# Mutations in a minibinder against a PTS EIIA type-2 domain-containing protein

Target sequence: MRHRVDVSRIINAALQRDCRLFIRPAWYLFNCHGYRINWITGFVRIIQQISLPSMAIALPDLLNEKQVILRLRSRKSANALREITQLLAQNGKIVNAEGFLEQVLAREHAHPSVVEHGVAFPHARTDLVNEIVLGIGRSRAGIPFGTNGARARLIFVIGVPQQLVNDYLICVGTLARLVKDDAIRSTLLRAETPREFLDALTVETL

Starting binder sequence: SLAEKLLAKVEANGYSEESMRKVFEENFEEARDAVVEVLEKYSGLKIEKYIEQVKKAKNLDEIGKAFEKAGKQKMKYVQ

Modelled complex:
């Protein structure tokens, strides 16, 4: 008699091989598994996976070296958000850069980002993106963010399609756990190249 | 969310195919709406007609057919 197959391990291995699926694992559960399972079992596995915090190894597919600014020139939060948004537009990640920036600024004004450990996650839920987009800026001196002017040294700008809010929560939860680690955060702040920066986000050192 | 509430009921009753099917049958409207919730998170992928099919489904077989078709449609654009 066949042992119960660990479908979660098989699905996770397939998702790691297909970089387009790191943020959107749910749809591969029906087409990548080699075991014929009924749709209810497959659906339950999808909602189990959506409900679990993911580890950070999916980030390489969201980011390349051209989505990271290691030296923000700006000293004000609005100008820093503009720098990062313009970088995303130059990389073809957003088409309507000014509309996207306006929505991030409006969101930040209405609900200022919480800065923890020198890290901020300004975002916009918007139809201006078709998938989650992520841009990163660093300022070693820090840029005042939020209501109390706490200094953010690492700024993760996130564009979120309206239908992908749960994927966003998984993404930001993963990032927050990584940067809460003092060693990882120190490595990100010391990185001399975008490659070094991205390697620190994608390598589990703990 | 509707998916999390449904998952809690599945967890309380067990993960066998028979047990999960029973939970879905006994909670048909909740299960239907949970499937819609999950599909709508990814609706920008040309699956709106399958979402409407799930909303109009009268039984679990109809939900399953629409959900599987939505999954196949998405895989065409992943490659």

The target was a PTS EIIA type-2 domain-containing protein from unclassified Verrucomicrobiota, possibly a single domain of it. The site included hydrophobic helical residues (Trp39, Phe43, Val44, Ile47, Leu169, Ile170), the loop residue Trp27, and charged residues such as Arg36 and Glu116. The 79-residue starting binder could not be placed reliably on the target. All structures and outcomes here were computed from predicted interfaces, not measured.

## Val78Ala

Binder Val78, in helix 5, had no assignable contacts before it was shortened to alanine. With Val78Ala, the predicted strength of the complex stayed about as before. The binder's position remained uncertain, leaving no contacts to interpret, and the starting design was retained.

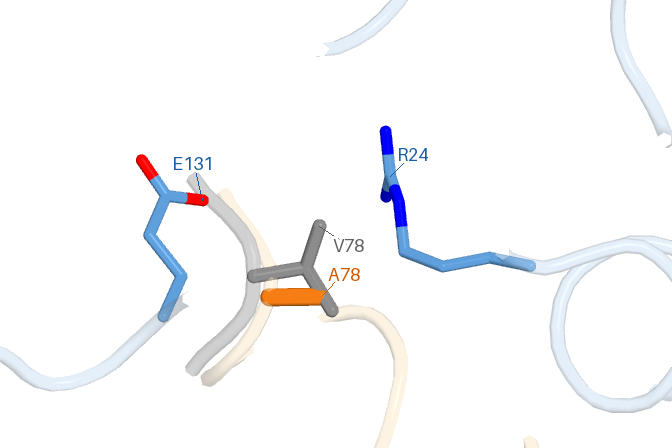
Val78Ala is shown with target Arg24 and Glu131, with the old side chain gray, the new one orange and target residues blue. The close-ups each come from a single predicted structure, whose polar contacts are dashed; the text follows the consensus of the predictions, so the two can differ.

## Ala34Trp

Binder Ala34, in helix 3 and also without defined contacts, became a bulky tryptophan. Relative to the starting design, Ala34Trp was predicted to be detrimental to binding. The mutant found no dependable placement either, so the cause was unclear.

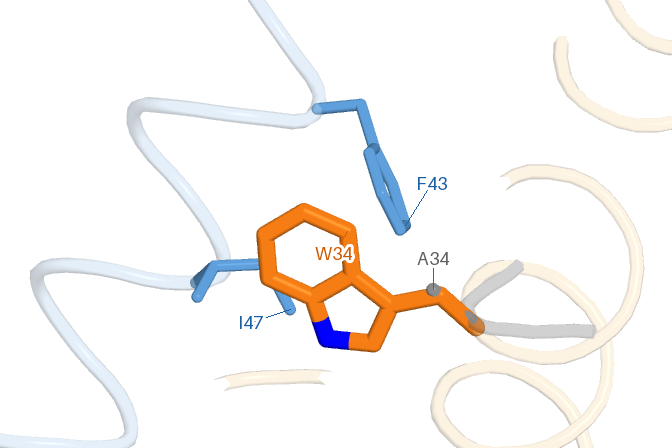
Ala34Trp is shown with target Phe43 and Ile47.

## Met20Gln

Binder Met20, in helix 2, had no established partner and was replaced by the similarly sized but polar glutamine. What Met20Gln did was boost predicted binding. The binder now took a defined position, with Gln20 against target Val44. A side chain that packs on valine while offering a polar end may suit this spot. The mutation was carried forward.

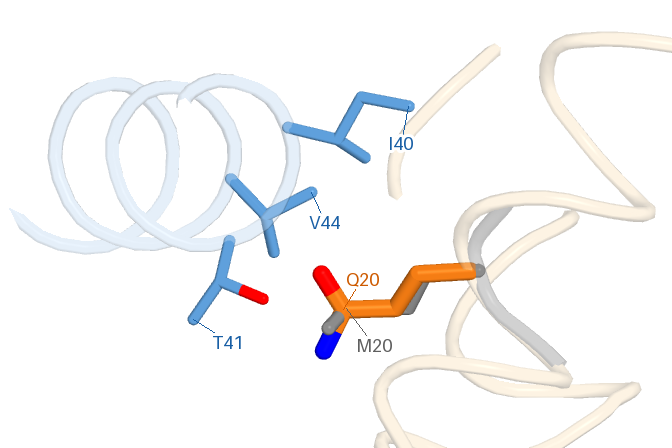
Met20Gln is shown with target Ile40, Thr41 and Val44.

## Met75Phe

Binder Met75, in helix 5, lay against target Tyr28. On its replacement by phenylalanine, predicted binding suffered. The complex lost its defined arrangement, perhaps because a rigid ring could not fit where flexible methionine had.

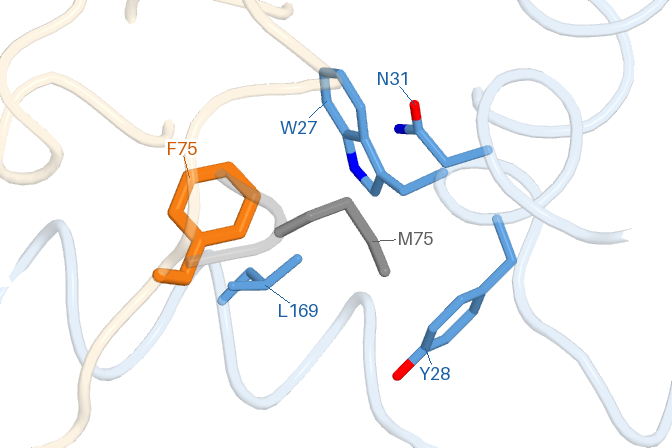
Met75Phe is shown with target Trp27, Tyr28, Asn31 and Leu169.

## Ala3Tyr

Binder Ala3, in helix 1, touched target Ile47. In predicted binding, the Ala3Tyr mutant was impaired. Tyrosine reached target Ile47 and Ile50, but the binder shifted. It gained contacts with target Thr41, Trp39 and Trp27, while binder Lys41 left target Ile170 and binder Tyr42 left target Leu169 and Ile170. Losing that hydrophobic patch probably outweighed the gains.

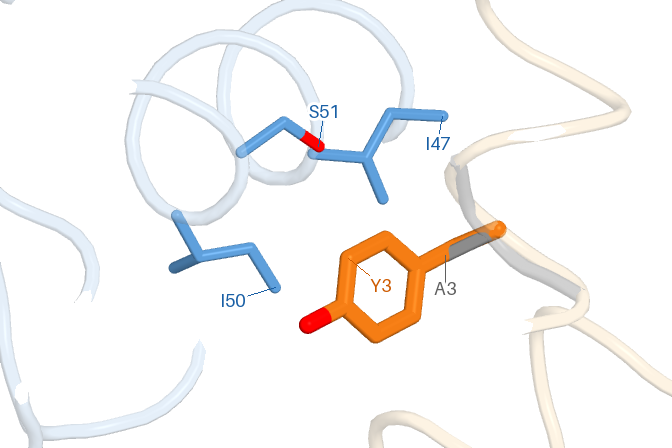
Ala3Tyr is shown with target Ile47, Ile50 and Ser51.

## Glu17His/Gly71Leu

Binder Glu17, in helix 2, hydrogen-bonded to target Asn38, and binder Gly71, in helix 5, grazed target Trp27. Owing to Glu17His/Gly71Leu, the modelled complex weakened. No reliable placement remained. A broken hydrogen bond or crowding by leucine could have been responsible, but the two were not separated.

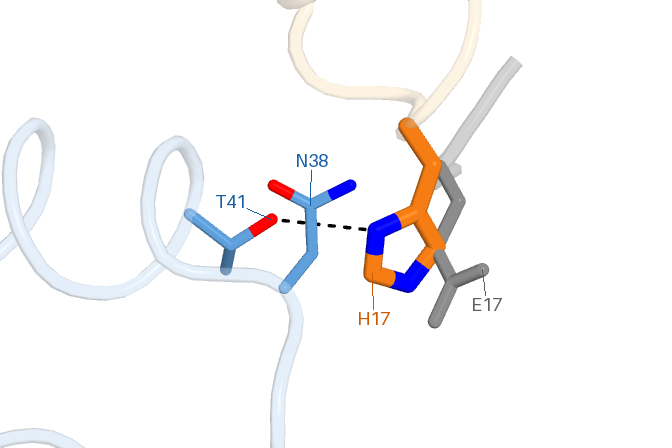
Glu17His is shown with target Asn38 and Thr41.

## Lys46Arg

Binder Lys46, in a loop, formed a salt bridge with target Glu116. Relative to the best design so far, Lys46Arg was predicted to be detrimental to binding. The binder's position became uncertain although the positive charge was preserved, suggesting that arginine's broad, flat end fitted less well than lysine's compact amine.

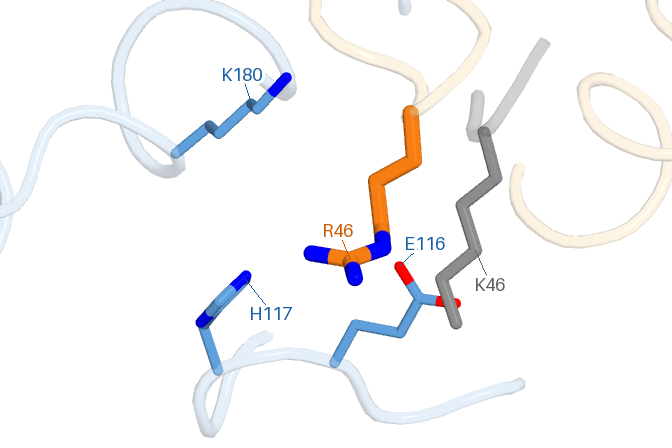
Lys46Arg is shown with target Glu116, His117 and Lys180.

## Glu17Asp

Binder Glu17, the helix 2 partner of target Asn38, was shortened by one methylene group. What Glu17Asp did was reduce predicted binding. The mutant had no dependable orientation. Aspartate kept the charge but may have lacked the reach for the hydrogen bond, a reading compatible with the earlier histidine-containing mutant.

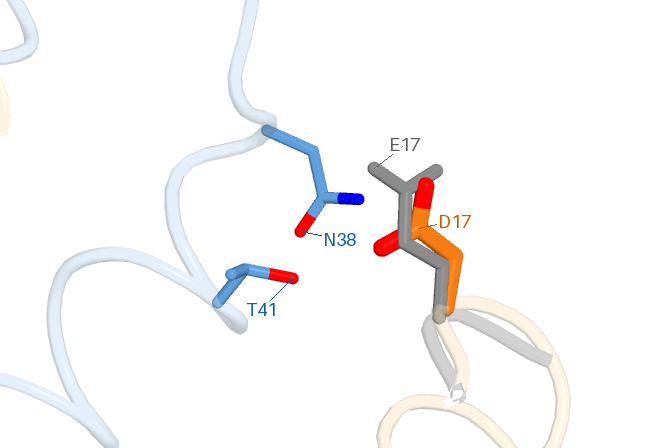
Glu17Asp is shown with target Asn38 and Thr41.

## Leu6Tyr

Binder Leu6, in helix 1, made only glancing contact with target Phe43. With tyrosine there, predicted binding suffered greatly. The binder could no longer be placed with confidence. So marginal a contact did not explain the loss; the larger ring may have disturbed packing among the binder's own helices.

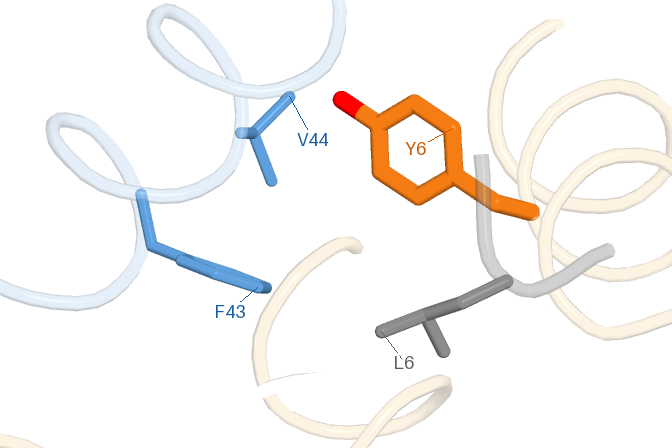
Leu6Tyr is shown with target Phe43 and Val44.

## Leu39Ser

Binder Leu39, in helix 3, had no consistent target contact. Binding-wise, the Leu39Ser mutant was predicted to be impaired. Its placement was unresolved. Serine is small, polar and less favorable in helices, so it may have removed support for the binder's fold.

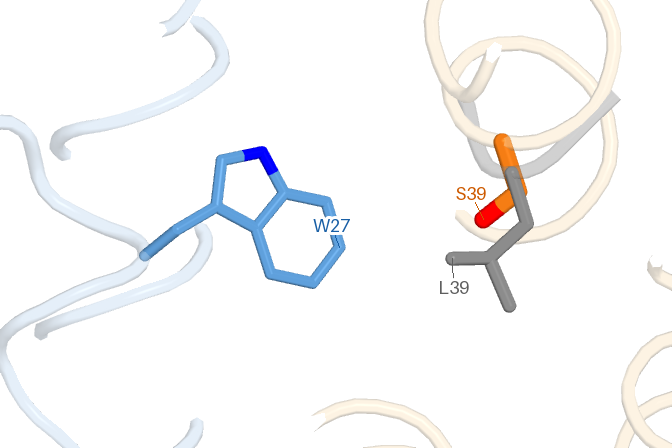
Leu39Ser is shown with target Trp27.

## Gln20Glu

Binder Gln20, in helix 2, rested on target Val44. With Gln20Glu, the modelled complex stayed about as strong as before. Glutamate kept that contact, hydrogen-bonded to target Thr41 and formed a salt bridge with target Arg45, while binder Tyr42 gained a hydrogen bond to target Asn166. The cost of stripping water from a charged group may have offset these additions. Gln20 was retained.

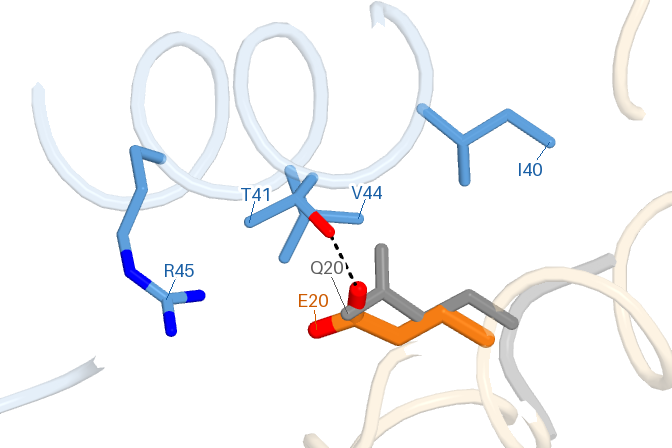
Gln20Glu is shown with target Ile40, Thr41, Val44 and Arg45.

## Val35Ile/Met75Val

Binder Val35, in helix 3, sat against target Trp39 and Phe43, and binder Met75, in helix 5, against target Tyr28. Relative to the best design so far, Val35Ile/Met75Val was expected to be detrimental to binding. No well-defined complex emerged. Isoleucine may have crowded the aromatic rings, or valine may have lacked methionine's flexible reach; neither mutation was tested alone.

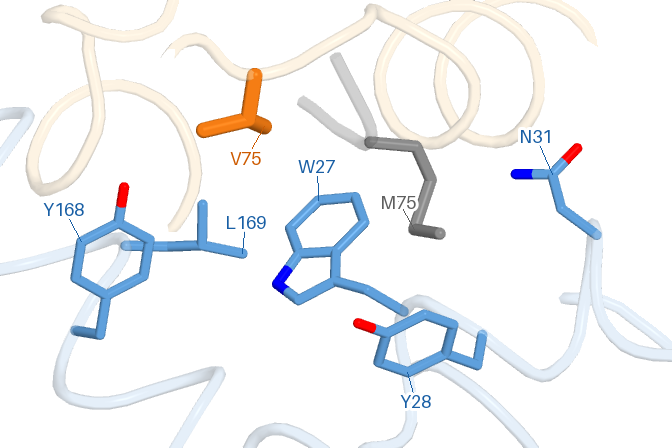
Met75Val is shown with target Trp27, Tyr28, Asn31, Tyr168 and Leu169.

## Phe67Tyr

Binder Phe67, in helix 5, contacted target Trp27, Trp39, Phe43 and Ile46. The effect of Phe67Tyr was to boost predicted binding. Tyrosine retained only Trp39 and Phe43 of those partners, and binder Ala34 lost its contact with target Phe43, so the contacts did not explain the gain. The added hydroxyl may have suited nearby polar groups while the ring preserved aromatic packing. The mutation was carried forward with Met20Gln.

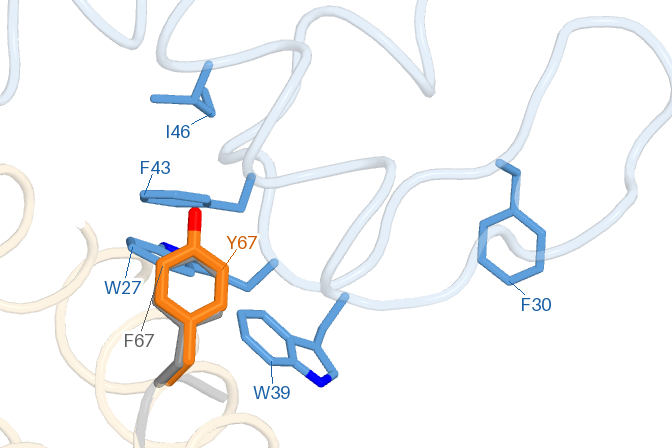
Phe67Tyr is shown with target Trp27, Phe30, Trp39, Phe43 and Ile46.

## Glu11Leu

Binder Glu11, in helix 1, had no lasting contact with the target. On its replacement by leucine, predicted binding suffered greatly. Leucine only brushed target Gln48. Contacts appeared elsewhere with target Thr41, Phe43 and Trp39, but binder Lys41 lost target Ile170 and binder Leu45 lost target Leu169. As with Ala3Tyr, loosening the hold on that patch may have been costly.

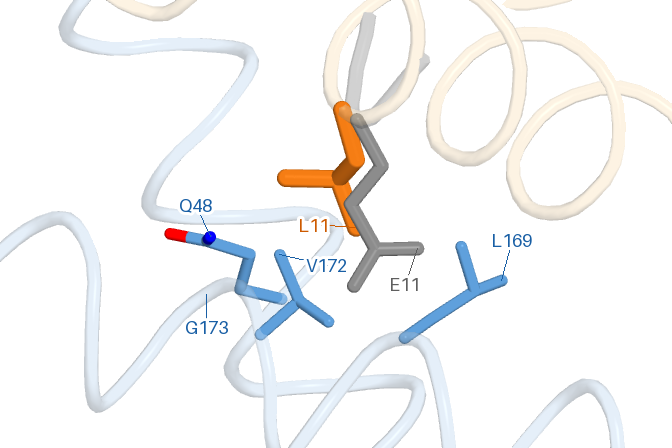
Glu11Leu is shown with target Gln48, Leu169, Val172 and Gly173.

## Lys41Leu/Lys74Leu

Binder Lys41, in helix 3, lay against target Ile50 and Ile170, while binder Lys74, in helix 5, skimmed target Leu169. In predicted binding, the Lys41Leu/Lys74Leu mutant was improved. Binder Leu41 kept the contact with target Ile170, and binder Leu74, Tyr42 and Met75 all came to rest on target Trp27. Leucines plausibly matched these nonpolar surfaces better than charged lysines, although neither could be credited separately. Both were carried forward.

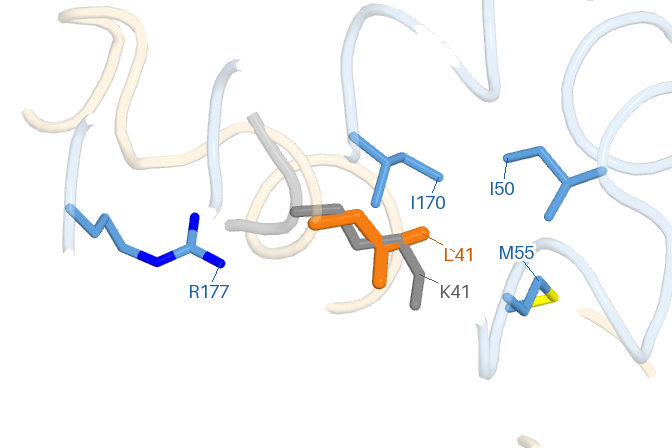
Lys41Leu is shown with target Ile50, Met55, Ile170 and Arg177.

## Leu45Met

Binder Leu45, in a loop, covered target Leu169, Val172 and Gly173. Owing to Leu45Met, the modelled complex weakened sharply. Of those residues, methionine touched only Val172, and the binder shifted. Binder Leu74 gained target Phe30, but binder Leu41 lost target Ile170, and binder Leu39 and Tyr42 lost target Trp27. Leucine's branched shape probably anchored the loop and kept the neighboring helix aligned.

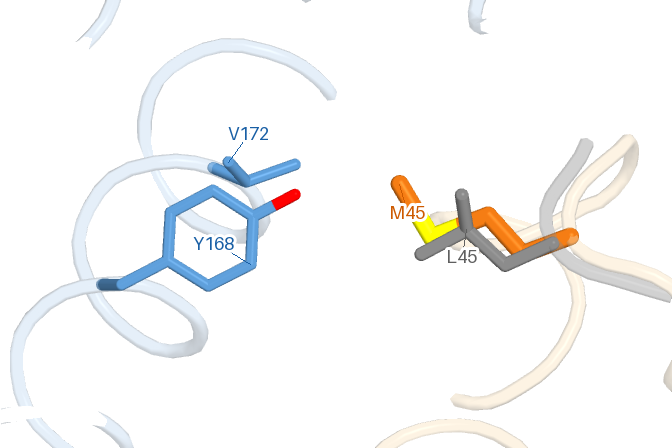
Leu45Met is shown with target Tyr168 and Val172.

## Tyr15Thr/Gln20Tyr

Binder Tyr15, in a loop, hydrogen-bonded to target Gln48 and touched target Val44, which binder Gln20 in helix 2 also contacted. Relative to the best design so far, Tyr15Thr/Gln20Tyr was predicted to be roughly neutral for binding. Threonine made no consistent contact, whereas the new tyrosine lay across target Thr41 and Val44. Binder Val78 gained a backbone hydrogen bond to target Arg125, and binder Glu68 lost target Leu29. Gains and losses may have cancelled, and the pair was not kept.

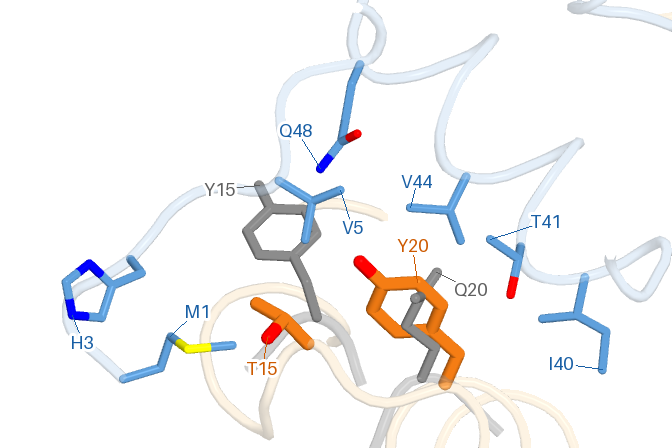
Tyr15Thr/Gln20Tyr is shown with target residues including Ile40, Thr41, Val44 and Gln48.

## Glu4Lys

Binder Glu4, in helix 1, lightly touched target Leu52. On its replacement by lysine, predicted binding was essentially unaffected. Lysine merely grazed target Ile47, Ile50 and Ser51, suggesting a peripheral position that tolerated either charge. Glu4 was retained.

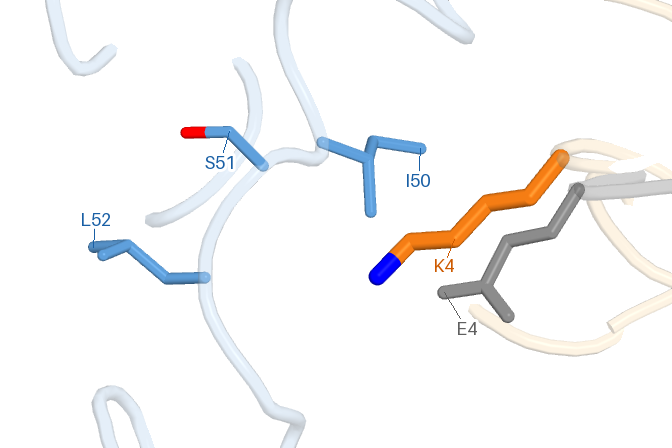
Glu4Lys is shown with target Ile50, Ser51 and Leu52.

## Final design and target preferences

The best design overall was Met20Gln/Lys41Leu/Phe67Tyr/Lys74Leu. Its predicted binding was far better than that of the starting binder, and its interface was modelled with confidence.

Final binder sequence: SLAEKLLAKVEANGYSEESQRKVFEENFEEARDAVVEVLELYSGLKIEKYIEQVKKAKNLDEIGKAYEKAGKQLMKYVQ

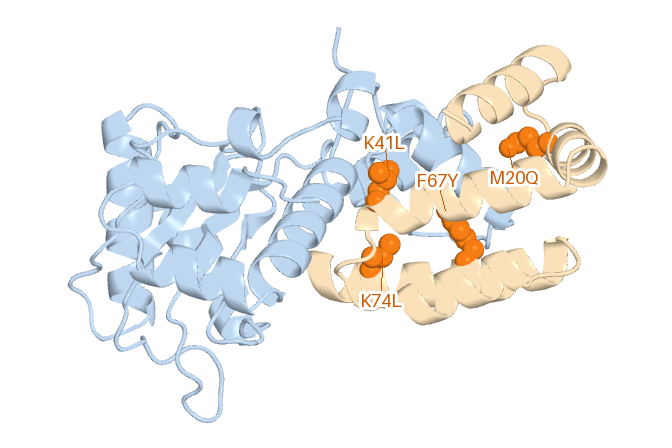
The final complex is shown with the target pale blue, the binder pale orange and the side chains that differ from the start as orange spheres.

The predictions favored broad hydrophobic coverage of the target helix bearing Trp39, Phe43 and Val44. Binder Phe24, Val35, Val38, Leu60, Ile63 and Tyr67 supplied much of it, while binder Ala3 and Leu7 met target Ile47. Tyrosine was preferred to phenylalanine at binder position 67; in the final model it also touched target Trp27 and hydrogen-bonded to the backbone of target Phe43. Binder position 20 appeared to suit a side chain that reached target Val44 and carried a polar group: glutamine, glutamate or, alongside Tyr15Thr, tyrosine.

The predictions also favored nonpolar packing around target Trp27, Leu169 and Ile170. On the binder, this meant leucines at positions 41 and 74, tested as a pair, together with Leu39, Tyr42, a flexible Met75 and especially a branched Leu45. Polar contacts seemed to depend on geometry as well as charge, with binder Glu17 preferred opposite target Asn38 and binder Lys46 opposite target Glu116.

The predictions disfavored the aromatic replacements tried at binder positions 3, 6, 34 and 75, serine at position 39 and leucine at position 11, even where the original residue had little contact with the target. Mutants that gained contacts elsewhere while pulling binder position 41 off target Ile170 and loosening the packing on target Leu169 were consistently predicted to bind less well.